Antibody variants against a Maricaulis RelE/ParE family toxin

The target was a type II toxin-antitoxin system RelE/ParE family toxin from Maricaulis.

Target sequence, possibly a single domain: MKVVRLSSFDRNARKAGVTEGLVADLARRLVEDPTVGDVIKGTGGVRKIRFALPGRGRSGGGRAIYLALVVEETIFLILAYKKASQEDLTAEQKKRIRALVEELKR

Starting antibody Fv, numbered sequentially along each chain: VH: DVQLQESGPGLVKPSQSLSLTCTVTGYSITSGYYWNWIRQFPGNELEWMGYINYEGDIDYNPSLKSRISITRDTSKNQFFLQLNPVTTEDTATYYCARTLEFIAGLEYWGQGTLVTVSA VL: DIKMTQSPSLMSASPGEKVTMTCSASSSVNPVYWYQQKPRSSPKPWIYLTNRLASGVPARFSGSGSGTSYSLTISSMEAEDAATYYCQQYSNGVITFGAGTKLEIK

Modelled complex:
């Protein structure tokens, strides 16, 4: 399995405080089980994976949401964000993600 | 059709401020994507300068961080570059360009505008 | 900062020849993007996500590579392919370009 980090993932991971260690853990988990997380309806197979963030000054941190797509031997990491800072994807966001998915599957 | 067009003074004196405008037509700069400034030196080397995205978030090339400002006017669908102060080493063709929301490819480039920094 | 080194800086090819140019990164990058630029014109997107052709790019072009080593290949040189080609990467919030390979027709 090959992991490809899209620039949107890297940008959003930096903003969300997601460390390289957390990304490595996510990638390892997806390599072991590509069916982790829930498929997001209308995206052409993008999976939503929840991960705990390390705490800051108190026990427990927030939750990170990762969006990933598996195509054959490749795992694409699409987005990362804090659960508290973003709600469910809008119809417009799903449309843009679906267009990306169709491109990645070519 | 999405189009980007650079505008601004072609001649700037050393130690002054370089100010450029990118006017975008065919797409709202608040609807998506990342809106970039790139420059090309007389020896043809390309340098990415920074972006402002559809949410107003900014990121700069660390090499320019002390001198660069990127801003926007969403009512005019424009974004701006300010580089202050400039030296003759800032003589270049300046481009604005759009990267996709999910990938870092620069898809639509303006025609470019030459800025000469000369006493 | 990741340095992108293109080789050769200048090359020539006759019509019909296979052309390969390389882009090396100082540390691992993925993916890489390529641009074609002709005199007095802005760069044009040519190859994205390492190996996918931008719209309107002839099928004789291909991209490949991983890690620190990437290439652009033209299977059969045509006169219109004479241009300068730039590679590009994105990592840690920074876009960097190679210095370009100038390709001339013999």

Every structure and binding effect described here was predicted by computation, and none was measured.

The first variant, heavy-chain F102R, was predicted to be severely damaging. In CDR-H3, Phe102 had rested against the target's Ser8, Ile78, Arg96, Ile97 and Leu100, with its backbone hydrogen-bonded to Ser7 and Ser8. With arginine, no reliable complex emerged. A positive charge probably suited this largely hydrophobic patch poorly, especially beside the target's Arg96.

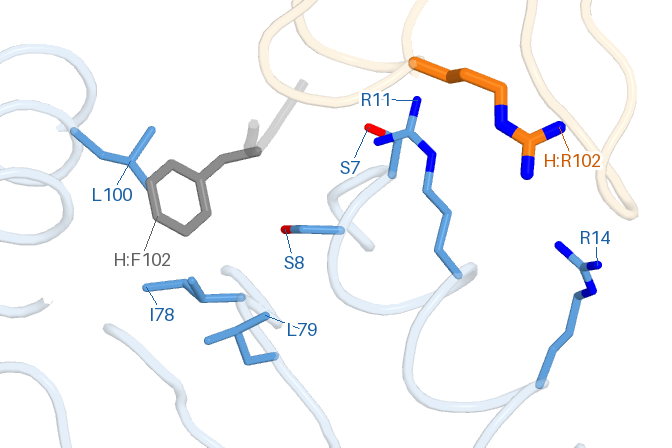
Heavy-chain F102R overlaid on the earlier pose near the target's Ser7, Ile78 and Leu100, with the old side chain gray, the new one orange and target residues blue. These views use one predicted model apiece and draw its polar contacts as dashes; only those that persist from model to model count as bonds in the text.

Heavy-chain D57N with E101G ranked far lower. Asp57 in CDR-H2 had formed a salt bridge with the target's Lys15, and Glu101 in CDR-H3 with its Arg96. Removing both negative charges plausibly weakened the attraction to these basic helices, and the antibody's position became uncertain.

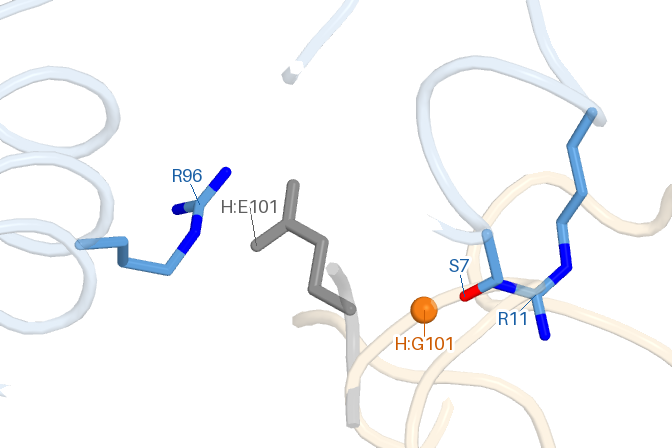
Heavy-chain E101G overlaid on the earlier pose, with the target's Ser7, Arg11 and Arg96.

Combining heavy-chain A104V with light-chain L49G and Y90R gave a much poorer predicted binder. The backbone of heavy-chain Ala104 had hydrogen-bonded to the target's Ser7, light-chain Tyr90 had lain against Ser7 and Arg11, and light-chain Leu49 had grazed Leu6 and Leu104. No dependable pose remained. Crowding near Ser7 or repulsion from Arg11 could have contributed.

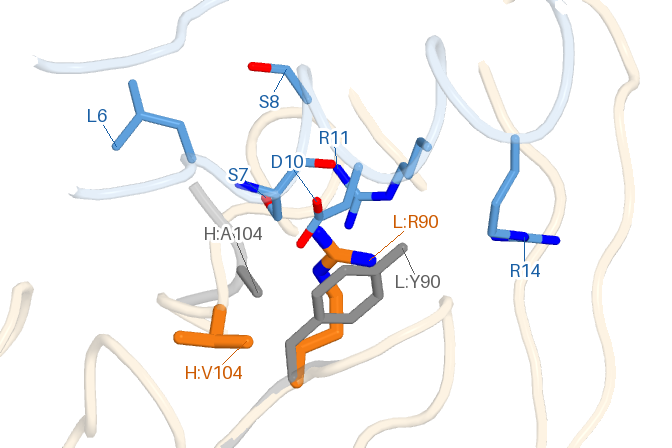
Light-chain Y90R and heavy-chain A104V overlaid on the earlier pose near the target's Ser7, Asp10 and Arg11.

With heavy-chain I103V and light-chain Y48F and G93D, computed binding went down sharply. Light-chain Tyr48, a framework residue, had packed against the target's Glu103 and made a hydrogen bond that phenylalanine could not supply. Heavy-chain Ile103 had only brushed the target's Leu6 and Ser7, and light-chain Gly93 its Arg14. The model was too uncertain to show which change mattered.

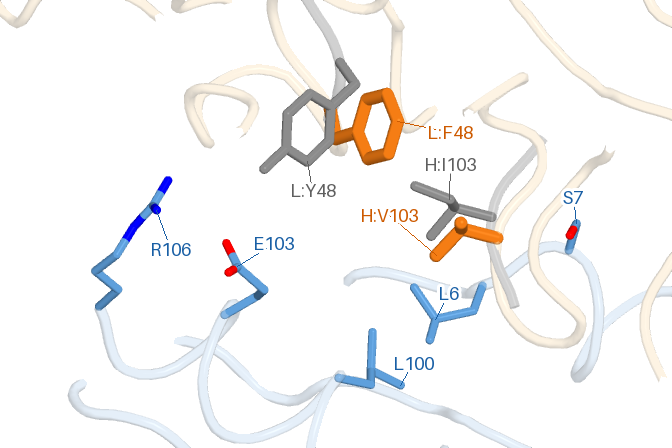
Heavy-chain I103V and light-chain Y48F, with the target's Leu6, Ser7 and Glu103.

Heavy-chain Y34S plus A104S underperformed badly in silico. Tyr34 in CDR-H1 had leaned on the target's Arg11, and serine was probably too short to replace the ring. The second serine added a hydroxyl where the heavy-chain backbone met the target's Ser7. The complex could not be placed reliably.

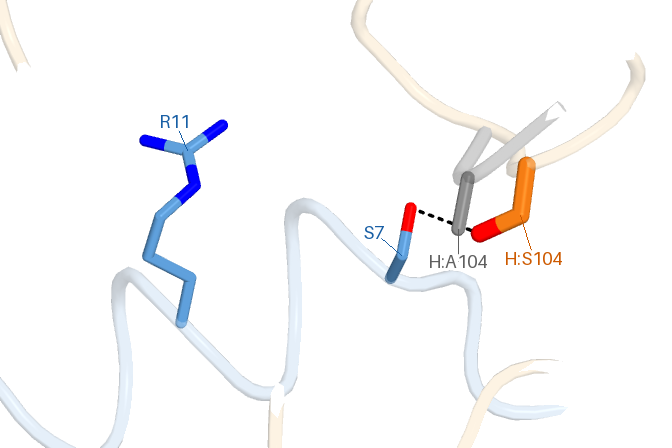
Heavy-chain A104S, with the target's Ser7 and Arg11.

Heavy-chain Y51H, F102I and A104G together ranked far lower. Tyr51 had made only glancing contact with the target's Arg11, while the other mutations altered the CDR-H3 stretch bonded to its Ser7. No trustworthy pose was found. Isoleucine may have filled the phenylalanine's site poorly despite being hydrophobic, or glycine may have loosened the loop.

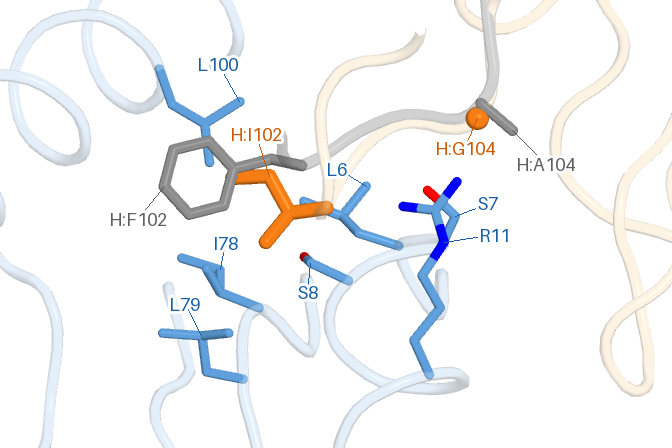
Heavy-chain F102I and A104G overlaid on the earlier pose near the target's Ser7, Ile78 and Leu100.

Heavy-chain E101R alone was predicted to be highly damaging. It replaced the glutamate that packed and paired with the target's Arg96 with a residue of like charge to that arginine. Repulsion was a likely reason that no convincing complex formed.

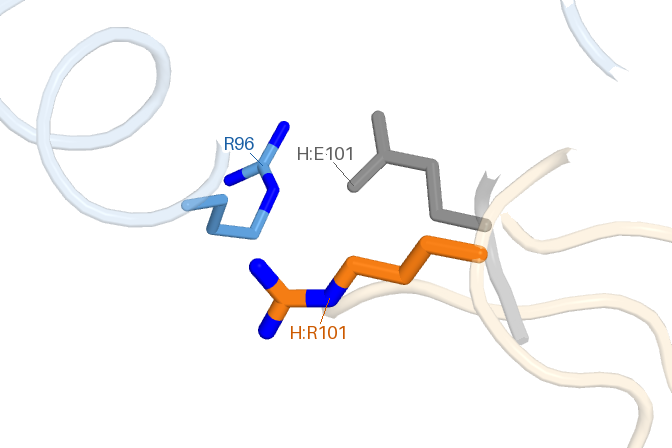
Heavy-chain E101R overlaid on the earlier pose beside the target's Arg96.

Heavy-chain E101D with light-chain N30E was a better predicted binder and became the working design. The shorter aspartate kept the salt bridge to the target's Arg96 but lost the packing. In CDR-L1, Asn30 had barely reached the target's first strand, whereas Glu30 lay against Lys2 and Val4 and formed a salt bridge with Lys2. Light-chain Pro31 also settled onto Val4. These contacts may have helped, although the mutations were not tested separately here.

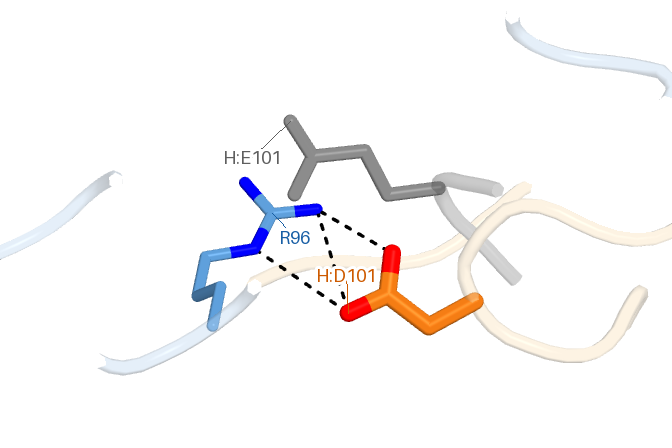
Heavy-chain E101D beside the target's Arg96.

Adding heavy-chain I103L with light-chain L49N and G93N sent computed binding far down. Heavy-chain Ile103 had by now packed on the target's Leu6, its backbone bonded to Ser7, while both light-chain residues were marginal contacts. The pose became unreliable, perhaps because changed branching disturbed CDR-H3, though the contacts did not identify a cause.

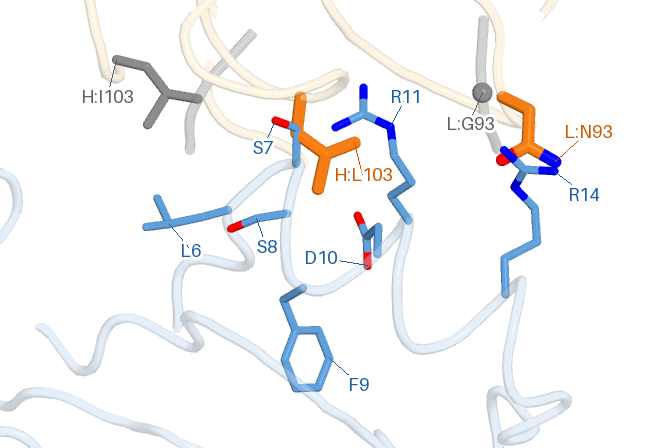
Heavy-chain I103L and light-chain G93N overlaid on the earlier pose near the target's Leu6, Ser7 and Arg14.

Heavy-chain Y34V with light-chain Y90M underperformed in silico. Both tyrosines had packed against the target's Arg11. Valine scarcely reached it, and methionine retained only the contact with Ser7. Heavy-chain Tyr33 gained packing on the target's Arg96, but apparently not enough to offset losing the rings, which suit arginine's flat, charged end.

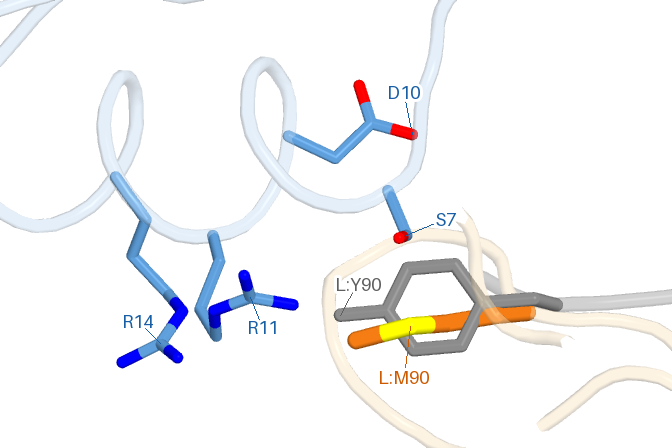
Light-chain Y90M, with the target's Ser7, Asp10 and Arg11.

Heavy-chain Y34F and D101N were predicted to be tolerated, ranking about level with the working design, but in a different pose. Phe34 left the target's Arg11 for Val39 and Gly45. Asn101, with no salt bridge to the target's Arg96, lay against Gly45 and Leu69 and hydrogen-bonded to the Val70 backbone. The tie therefore said little about tolerance at the original site, and neither mutation was kept.

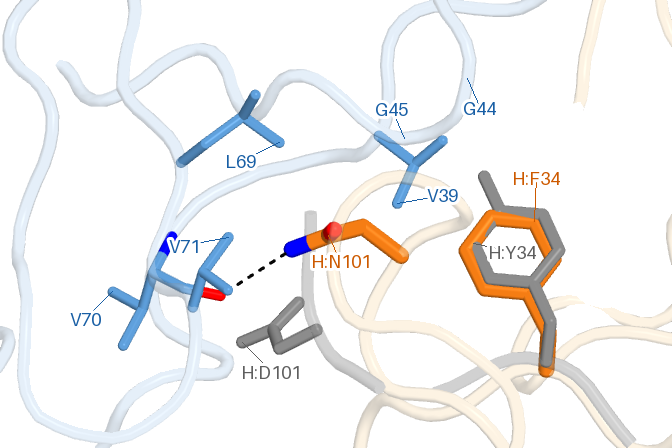
Heavy-chain D101N and Y34F near the target's Val39, Gly45, Leu69 and Val70, with the old binder overlaid on the new pose.

Heavy-chain L100R was predicted to be advantageous and joined the working design. This CDR-H3 leucine had made no steady contact, whereas arginine reached the target's Glu103 and formed a salt bridge, the likely source of the gain. Nearby, heavy-chain Ile103 shifted from the target's Leu6 to its Leu100, heavy-chain Phe102 lost its hydrogen bonding to Ser8, and the backbone of heavy-chain Ser31 bonded to Arg96.

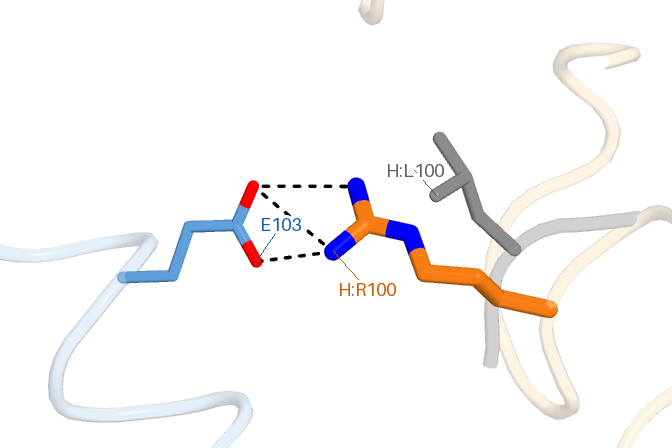
Heavy-chain L100R beside the target's Glu103.

Heavy-chain G32L with light-chain Y90F outperformed that design in silico, and both were carried forward. Leu32 in CDR-H1 packed on the target's Arg96, which glycine had hardly touched. In CDR-L3, Tyr90 had most recently contacted the target's Ser7 and Asp10, and phenylalanine added Arg11. The light-chain Gly93 backbone gained a hydrogen bond to Asp10, while heavy-chain Ser31 and Tyr34 lost theirs to Arg96 and Arg11. Fuller packing on the arginines plausibly outweighed those losses.

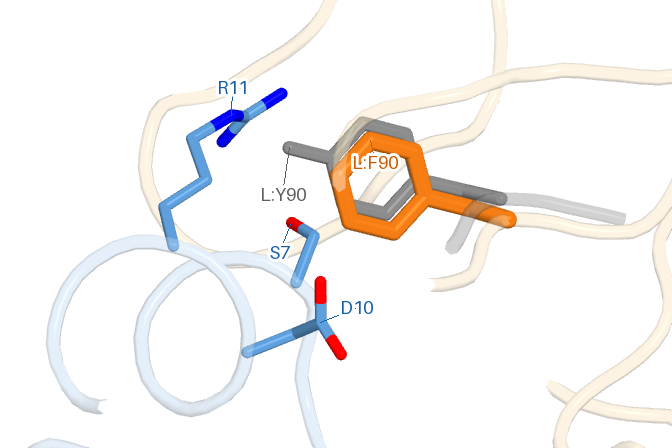
Light-chain Y90F, with the target's Ser7, Asp10 and Arg11.

Heavy-chain F102Q with light-chain R52K was a far poorer predicted binder. Glutamine put a polar group where the ring had met the target's Ile78, Ile97 and Leu100. Arg52 in CDR-L2 had packed on the target's Leu104 and hydrogen-bonded to the backbone of Glu103 and Leu104, an arrangement lysine might not reproduce. Either change could explain the absence of a credible pose.

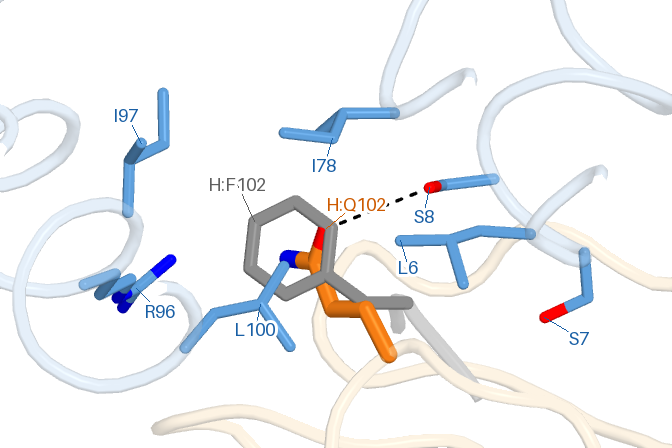
Heavy-chain F102Q near the target's Ile78, Arg96, Ile97 and Leu100.

Light-chain P31V ranked lower. Proline had packed on the target's Val4, but valine only skimmed it, and neighboring light-chain Glu30 lost its hold on Lys2. Heavy-chain Ile103 also left the target's Leu100. New contacts from heavy-chain Tyr27, Tyr33 and Asp57 apparently did not compensate. Proline's rigidity may have held CDR-L1 against the strand.

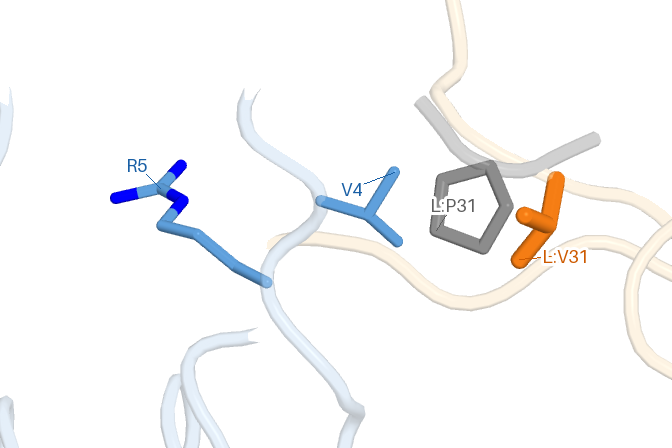
Light-chain P31V, with the target's Val4 and Arg5.

With heavy-chain L32Q, Y54G and D101E, computed binding went up, and this variant became the working design. Gln32 kept leucine's packing on the target's Arg96, and the restored Glu101 added packing to the salt bridge there. Gly54 gave up only a faint contact with that arginine. Heavy-chain Tyr51 also gained packing and a hydrogen bond with the target's Arg11. The benefit could not be assigned to one mutation.

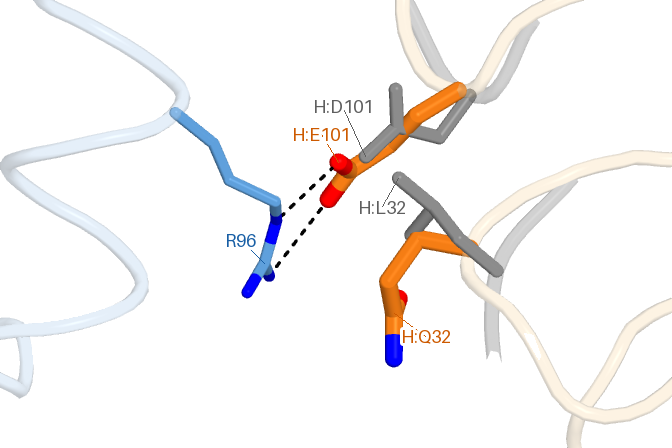
Heavy-chain D101E and L32Q around the target's Arg96.

The reversion light-chain E30N left computed binding essentially unchanged and was not kept. Asparagine lost the salt bridge to the target's Lys2 but still packed on Val4, and it hydrogen-bonded to the backbone of Val3 and Arg5. Light-chain Gly65 also lost its backbone bond to Lys2. In this setting, bonding along the strand seemed to serve as well as charge pairing.

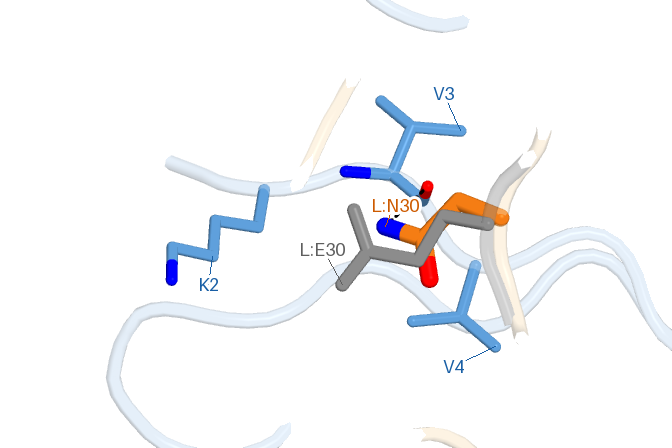
Light-chain E30N, with the target's Lys2, Val3 and Val4.

Heavy-chain Y34W with light-chain Y48R ranked far lower. Tryptophan still packed on the target's Arg11, and arginine replaced tyrosine's hydrogen bond to Glu103 with a salt bridge. However, light-chain Arg52, Gly65 and Gly93 lost hydrogen bonds to the target's Glu103, Lys2 and Asp10, respectively. The new side chains may have displaced the light chain, though the contacts did not fully explain so large a drop.

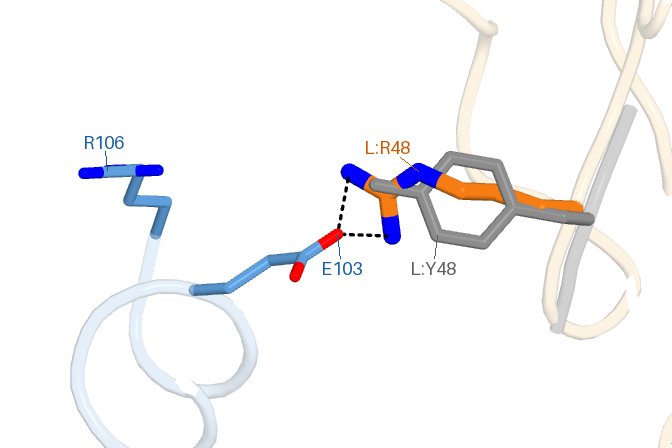
Light-chain Y48R, with the target's Glu103 and Arg106.

The best design overall was the variant that introduced heavy-chain L32Q, Y54G and D101E. It ranked far above the start and had a confidently predicted interface. Its net mutations were heavy-chain G32Q, Y54G and L100R, and light-chain N30E and Y90F.

Final sequence: VH: DVQLQESGPGLVKPSQSLSLTCTVTGYSITSQYYWNWIRQFPGNELEWMGYINGEGDIDYNPSLKSRISITRDTSKNQFFLQLNPVTTEDTATYYCARTREFIAGLEYWGQGTLVTVSA VL: DIKMTQSPSLMSASPGEKVTMTCSASSSVEPVYWYQQKPRSSPKPWIYLTNRLASGVPARFSGSGSGTSYSLTISSMEAEDAATYYCQQFSNGVITFGAGTKLEIK

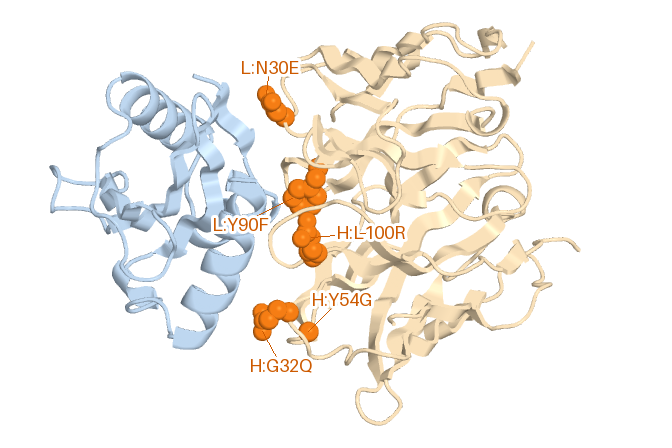
The whole final complex, with the target pale blue, the binder pale orange and side chains that differ from the start as orange spheres.

Overall, the predictions favored an interface centered on CDR-H3, with heavy-chain Phe102 against the target's Ile78, Ile97 and Leu100, and the backbone of heavy-chain residues 102 to 104 bonded to Ser7. They favored an acidic side chain at heavy-chain 101 and packing from heavy-chain 32 for the target's Arg96, and arginine at heavy-chain 100 for its Glu103. Around the target's Arg11, they favored aromatic rings: heavy-chain Tyr34 and Tyr51, and light-chain Phe90. At the edges, they favored light-chain Pro31 with either glutamate or asparagine at position 30 along the target's first strand, and light-chain Tyr48 and Arg52 against its Glu103 and Leu104.

The clearest changes to avoid, by prediction, were arginine at heavy-chain 101 or 102 and valine at light-chain 31, each tested alone. Variants that altered heavy-chain Ile103 or Ala104, or light-chain Tyr48, Leu49, Arg52 or Gly93, or that removed the ring at heavy-chain 34, also ranked lower, but always carried other mutations, so those warnings were less certain.